# A nanobody interface on a Nostocales acyl carrier protein

The target was an acyl carrier protein from Nostocales, possibly a single domain of it. Its site was a surface of helices and loops carrying both nonpolar and charged side chains. All structures here were modeled, and every effect on binding is a prediction drawn from them.

Target sequence: MSNAEQLNIERTVLELLEYFVCEAGQKPQLTDILIDDLKVDGDDFGMDFVLELQRKFQIKIPAKEWNEVFTVQDVVNLVKRFYQ

Starting nanobody sequence: QVQLQESGGGLVMTGGSLRLSCAVSGRTFIITGIAWFRQAPGKEREFVSGMNFFRRSTYSADSVKDRFTISRDKTKNTVYLQMNSLKPEDTAVYYCAARDWDDTGPMSGVSSYDYWGQGTQVTVSS

Numbering is sequential along each chain rather than by an antibody scheme. Every swap was made in the nanobody, on the running best, which at first was the starting design.

## CDR1 and CDR3 around target Trp66

The first mutant combined R27I, F29L, D114R and Y115S. Binder Arg27 had packed against target Trp66, Asn67 and Phe70, and Phe29 against Ile35, Val40, Asp41, Phe45 and Trp66. Binder Asp114 had formed a salt bridge with target Lys64, which Tyr115 grazed. The swaps yielded a binder predicted to grip far less firmly than the running best. No reliable pose emerged. Reduced CDR1 packing and a positive charge facing Lys64 may both have contributed.

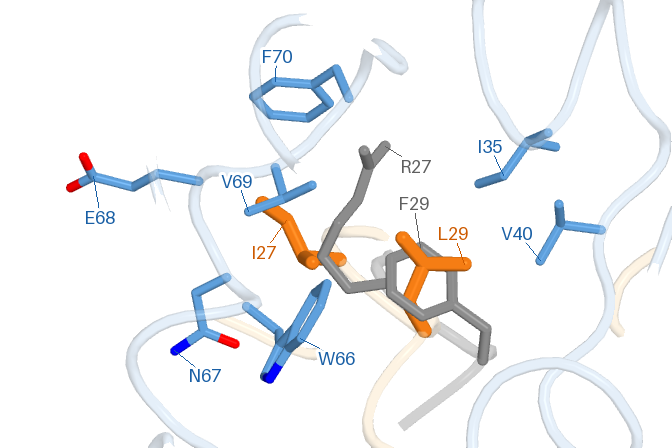
F29L and R27I near target Val40, Trp66, Asn67 and Phe70, with old side chains in gray, new ones in orange and target residues in blue. The close-ups each come from a single predicted structure, whose polar contacts are dashed; the description keeps to bonds found in a majority of the models.

The next mutant carried I34V, D100A, W101Y and D103N. Binder Trp101 had rested on target Gly46, Val50, Ala63 and Trp66, while Asp100 had touched Ala63 and paired with Lys64. Binder Ile34 and Asp103 had no steady contacts. Relative to the running best, these swaps strengthened the predicted association, and all were carried forward.

The pose shifted, and binder Ala100 only brushed target Ala63. Tyr101 packed on target Val50, Gln54, Ile61, Ala63 and Trp66, hydrogen bonding to Trp66 and the Ile61 backbone. Binder Arg27 and Thr28 gained hydrogen bonds to the backbones of target Trp66 and Asp41, respectively. Phe29 left target Ile35, Asp41 and Phe45 and reached Gly46. Tyrosine's pairing of a ring with a hydroxyl plausibly suited this partly polar patch, although no swap was isolated.

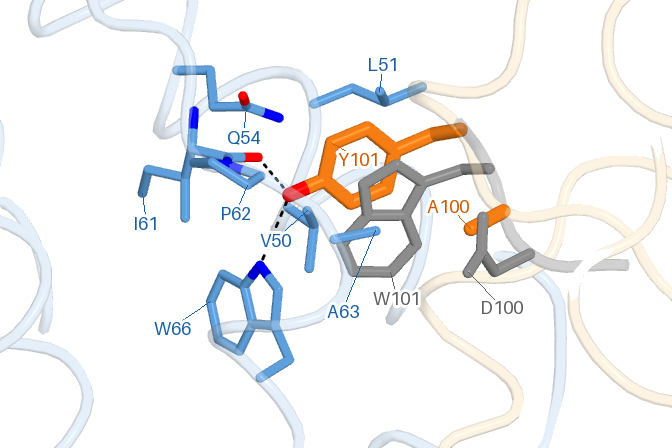
W101Y and D100A near target Val50, Gln54, Ile61, Ala63 and Trp66.

G26Y, F29Q, A100Y and Y101S followed. Binder Phe29 had packed on target Val40, Gly46, Val50 and Trp66, and Tyr101 had filled the neighboring patch. Binder Gly26 had skimmed target Ile35 and Asp41, and Ala100 had skimmed Ala63. For predicted binding, the combination was very harmful. The model found no dependable placement, probably because polar side chains had replaced both rings and the added tyrosines did not compensate.

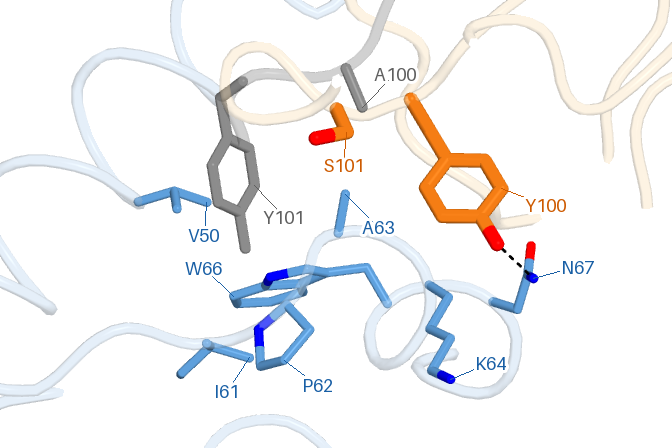
Y101S and A100Y near target Val50, Ile61, Ala63 and Trp66.

Another mutant combined F29Y, I30L, I31L and Y101I. Besides the two rings flanking target Trp66, it altered binder Ile30, which had packed on target Ala63 and Trp66, and Ile31, which had lightly touched Met47. With these swaps in place, the binder was expected to bind much worse, and its pose was unresolved. Isoleucine cannot make tyrosine's side-chain hydrogen bonds, and a hydroxyl at position 29 may have suited its nonpolar surroundings poorly.

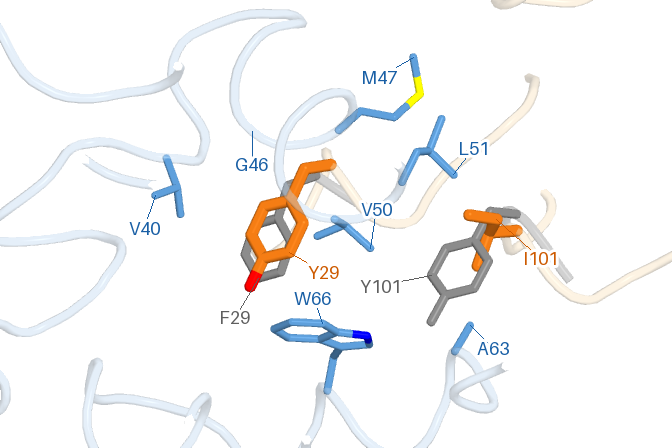
Y101I and F29Y, laid onto the earlier design's pose, near target Val40, Val50, Ala63 and Trp66.

G26R and Y115D altered the rim, where binder Gly26 had grazed target Ile35 and Asp41, and Tyr115 had grazed Asn67. Predicted binding deteriorated sharply versus the running best, with no credible pose. Such light contacts did not explain the loss, though glycine's flexibility may have helped shape CDR1.

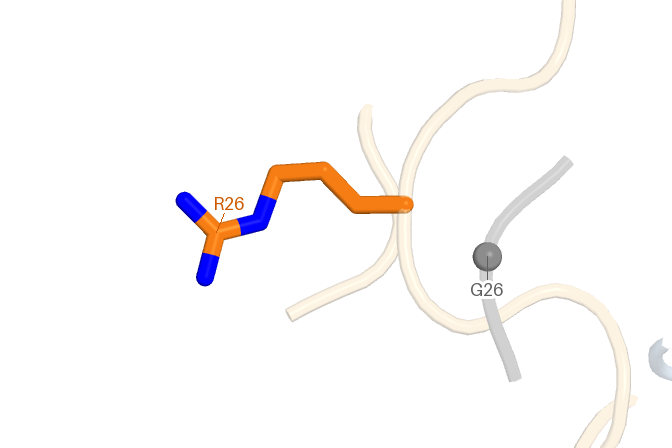
G26R, with no target residue close enough to be drawn.

R27Y, Y101N, D102S and Y115Q came next. Binder Arg27 had hydrogen bonded to the backbones of target Trp66 and Val69, and Asp102 to that of Ala63. Tyr101 had occupied the patch beside target Ile61, and Tyr115 had brushed Asn67. The resulting binder was predicted to grip much less firmly and could not be placed reliably. Losing ring packing together with backbone hydrogen bonds was a likely cause.

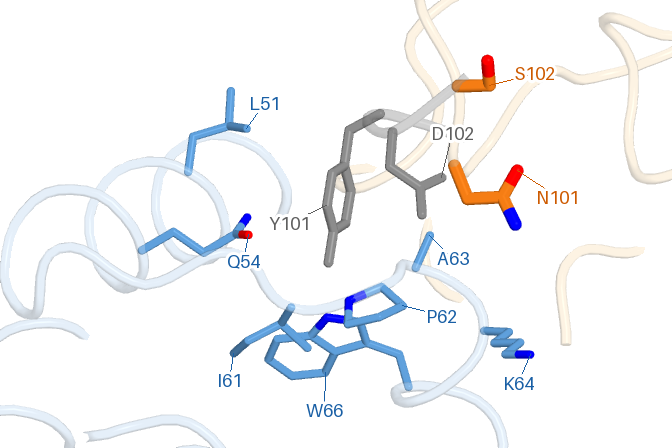
Y101N and D102S, laid onto the earlier design's pose, near target Gln54, Ile61, Ala63 and Trp66.

R27K was then paired with Y101I. Binder Arg27 had lain against target Asn67 and Phe70 while bonding to the adjacent backbone, and Tyr101 had bonded to target Ile61 and Trp66. Relative to the running best, the pair greatly weakened the modeled association. No settled pose remained. Lysine kept the charge but lacked arginine's flat, multiple-donor tip, while isoleucine lacked ring and hydroxyl, so either swap could have been responsible.

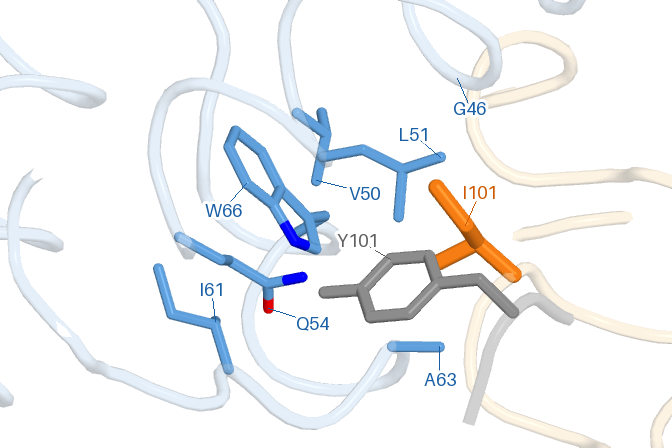
Y101I near target Val50, Gln54, Ile61, Ala63 and Trp66.

## CDR2 and the neighboring loops

N52D and R55E changed two CDR2 residues that had made no steady contact with the target. For predicted binding, the pair was beneficial, and both swaps joined the running best. Neither new side chain made a steady contact either, so the contacts did not explain the gain. The added negative charge may have acted indirectly, perhaps on the loop's conformation.

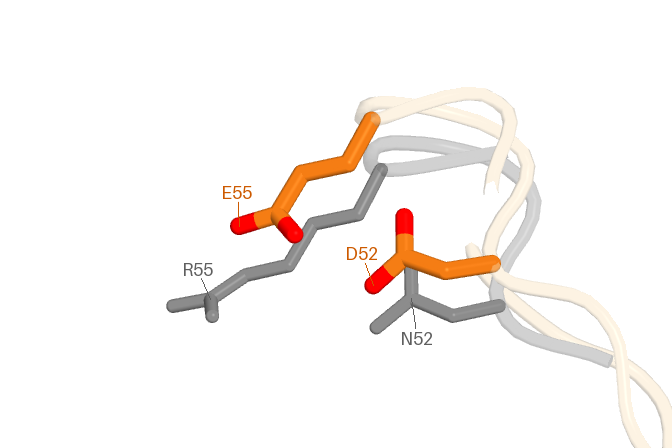
N52D and R55E, with no target residue near enough to be shown.

The following mutant carried R27W, F29L, F53Q and D102T. Binder Arg27 and Phe29 had both contacted target Trp66, Phe53 had grazed Met47, and Asp102 had bonded to the Ala63 backbone. With these swaps, the binder was expected to bind far worse, and no trustworthy pose was obtained. Tryptophan probably could not reproduce arginine's hydrogen bonds, but all three loops had changed at once.

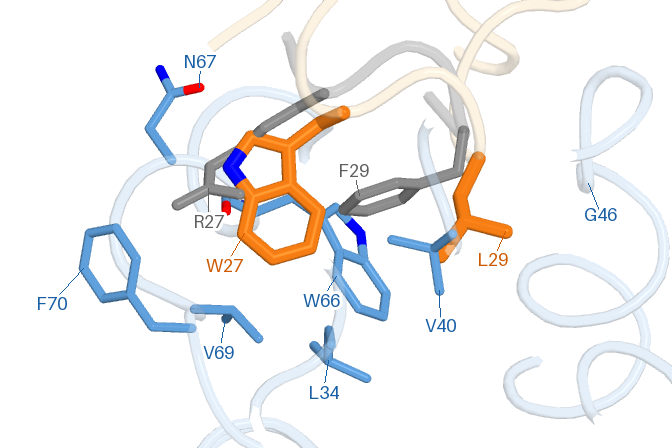
R27W and F29L near target Val40, Gly46, Trp66, Asn67 and Phe70.

G26K, R27E, T32D and D102E each placed a charged residue at the interface. Binder Gly26 had skimmed target Ile35 and Asp41, and Thr32 had packed on Met47. Arg27 and Asp102 had bonded to the target backbone. Computed binding deteriorated greatly versus the running best, leaving the pose undetermined. Glutamate at position 27 could not donate hydrogen bonds to backbone carbonyls, which may have been part of the cost.

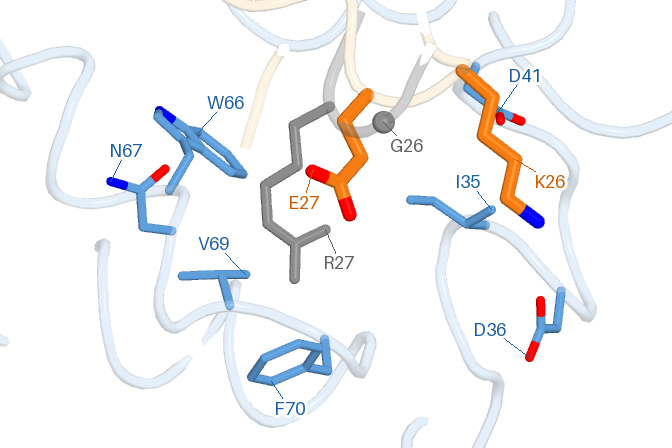
R27E and G26K, laid onto the earlier design's pose, near target Ile35, Asp41, Trp66 and Phe70.

T28S and F29L shrank adjacent CDR1 residues. Binder Thr28 had bonded to the backbone of target Asp41, and Phe29 had spanned Val40, Gly46, Val50 and Trp66. The swaps yielded a binder predicted to grip far less firmly than the running best. Ser28 still hydrogen bonded to target Asp41, but Leu29 retained only Trp66. Binder Tyr101 gained target Met47 while losing Leu51 and Ile61. Leucine appeared too small for this hollow, although the serine's share was not separated.

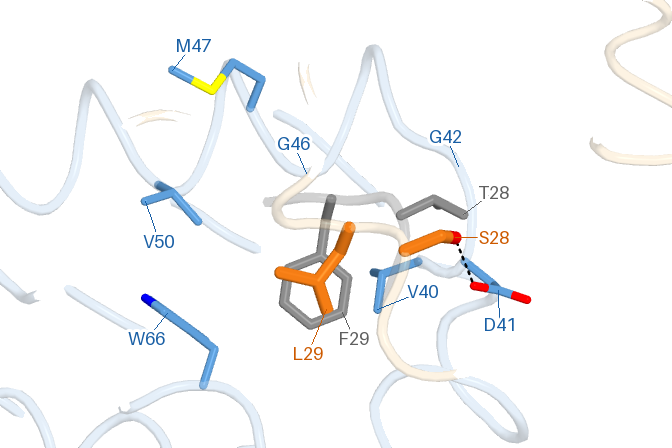
F29L and T28S near target Val40, Asp41, Gly46, Val50 and Trp66.

F53Q was combined with Y101W, which restored the starting residue. Binder Phe53 had only brushed target Met47, whereas Tyr101 had packed on Val50, Leu51, Gln54, Ile61, Ala63 and Trp66. Relative to the running best, the pair weakened the predicted association severely, and no pose was secure. Tryptophan lacked the hydroxyl, but the starting design had accommodated it, so the loss of Phe53 may also have mattered.

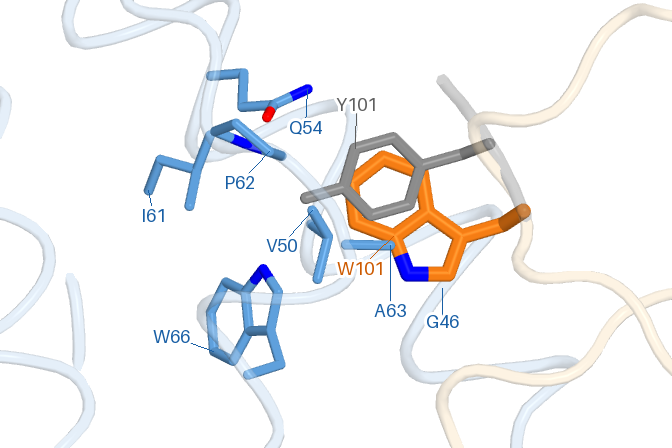
Y101W near target Val50, Gln54, Ile61, Ala63 and Trp66.

## The Met47 helix and the flanking backbone

The next mutant carried I31V, T32K, F54I and S108T. Binder Ile31 had grazed target Met47, Thr32 had packed on it, and Phe54 had rested on Leu51. Ser108 had no steady contact. For modeled binding, the set was beneficial, and it became the running best. Ile54 packed on both target Met47 and Leu51, Val31 and Lys32 touched Met47 only lightly, and Thr108 made no steady contact. A branched aliphatic side chain may have fitted this nonpolar helix face better than a ring, though the swaps were not tested separately.

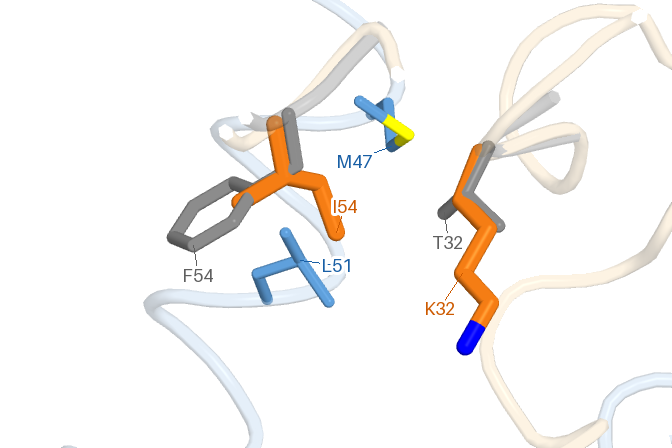
F54I and T32K near target Met47 and Leu51.

R27H, F29N, I30L and F53L followed. Binder Arg27 had packed on target Asn67 and Phe70, and Phe29 on Ile35, Val40, Gly46, Val50 and Trp66. Ile30 had touched target Trp66, and Phe53 had grazed Met47. With these swaps, the binder was expected to bind much worse.

Binder His27 kept the backbone hydrogen bonds but lost the packing, and Asn29 touched only target Gly46. Leu30 stayed on target Trp66, Leu53 met Phe45, Tyr101 gained Met47, and Ile54 lost Leu51. The retained hydrogen bonds apparently could not offset the lost packing.

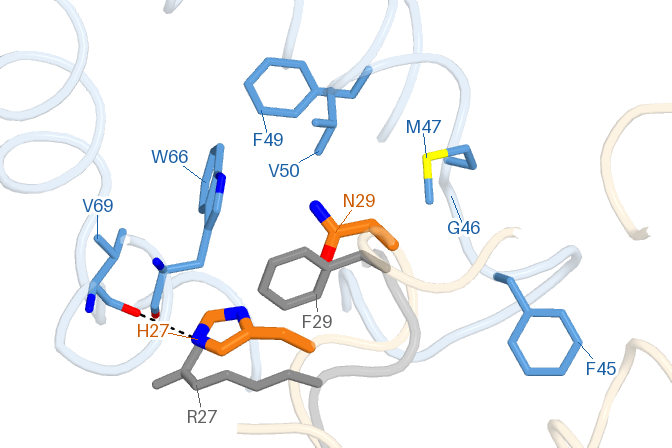
F29N and R27H near target Gly46, Val50, Trp66 and Val69.

F53L was also paired with D102I. Binder Phe53 had skimmed target Met47, while Asp102 had packed on Ala63 and bonded to its backbone. Predicted binding deteriorated steeply versus the running best, without a reliable pose. Isoleucine offered no side-chain acceptor for that backbone, a plausible cost, though Phe53 may also have supported the loops.

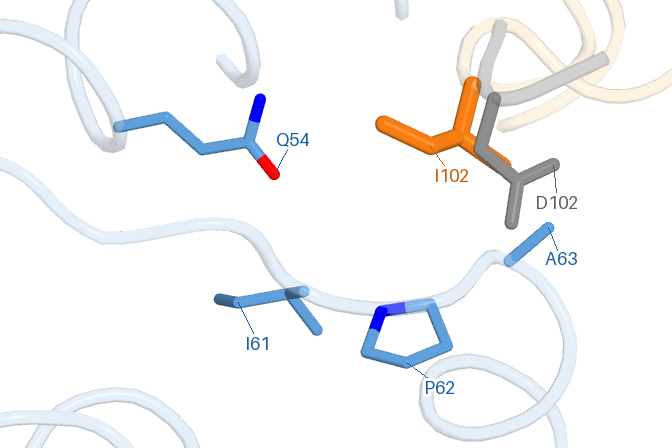
D102I near target Ile61, Pro62 and Ala63.

R27M, I30M, Y101I and D102V introduced only nonpolar residues. Binder Ile30 had packed on target Trp66, while Arg27, Tyr101 and Asp102 had hydrogen bonded to the target backbone between Ile61 and Val69. The swaps yielded a binder predicted to grip far less firmly, and its placement was uncertain. Nonpolar bulk probably could not replace those polar anchors.

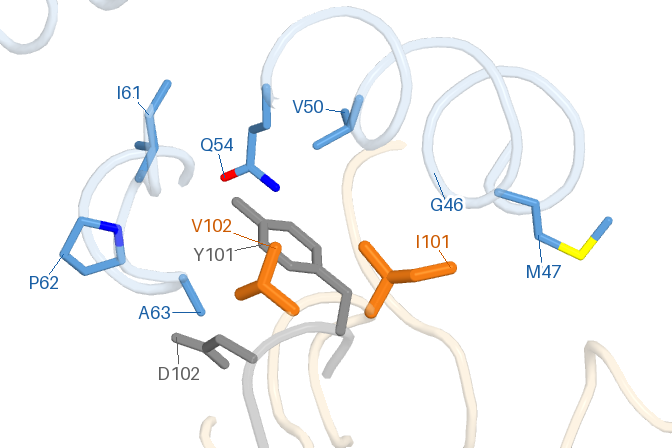
Y101I and D102V near target Val50, Gln54, Ile61 and Ala63.

## The interface as a whole

The best design carried I31V, T32K, I34V, N52D, F54I, R55E, D100A, W101Y, D103N and S108T. It was predicted to bind far better than the start, with moderate confidence in its interface.

Final nanobody sequence: QVQLQESGGGLVMTGGSLRLSCAVSGRTFIVKGVAWFRQAPGKEREFVSGMDFIERSTYSADSVKDRFTISRDKTKNTVYLQMNSLKPEDTAVYYCAARAYDNTGPMTGVSSYDYWGQGTQVTVSS

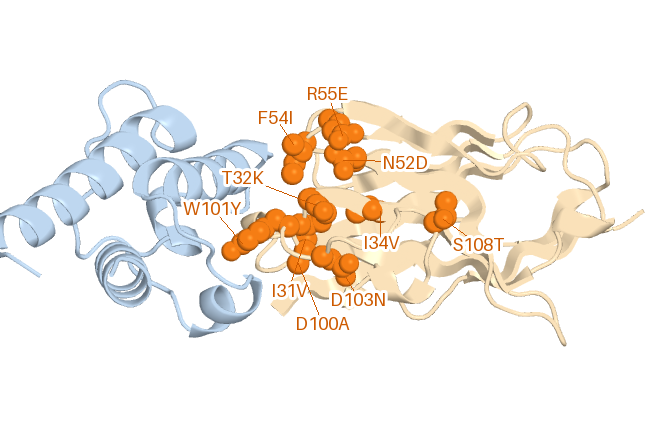
The whole final complex, with the target in pale blue, the binder in pale orange and side chains differing from the start as orange spheres.

The predictions favored surrounding target Trp66 with binder Phe29, Ile30 and Tyr101. Position 29 appeared to need a nonpolar ring reaching target Ile35, Val40, Gly46 and Val50, and position 101 a hydroxyl-bearing ring able to bond to Ile61 and Trp66. Aliphatic Ile54 suited target Met47 and Leu51.

Polar anchors framed this core. Binder Arg27 bonded to the backbones of target Trp66 and Val69 while packing on Asn67 and Phe70. Thr28 bonded to the target backbone at Asp41, and Asp102 at Ala63. In the framework, Gln1 bonded to target Asn67, Asn77 to the Asp41 backbone, and Arg72 formed a salt bridge with Asp44.

The predictions disfavored shrinking either ring, replacing Arg27 or Asp102, and disturbing Gly26, Phe53 or Tyr115 despite their light contacts. Because every mutant combined swaps, these single-position preferences remained inferences.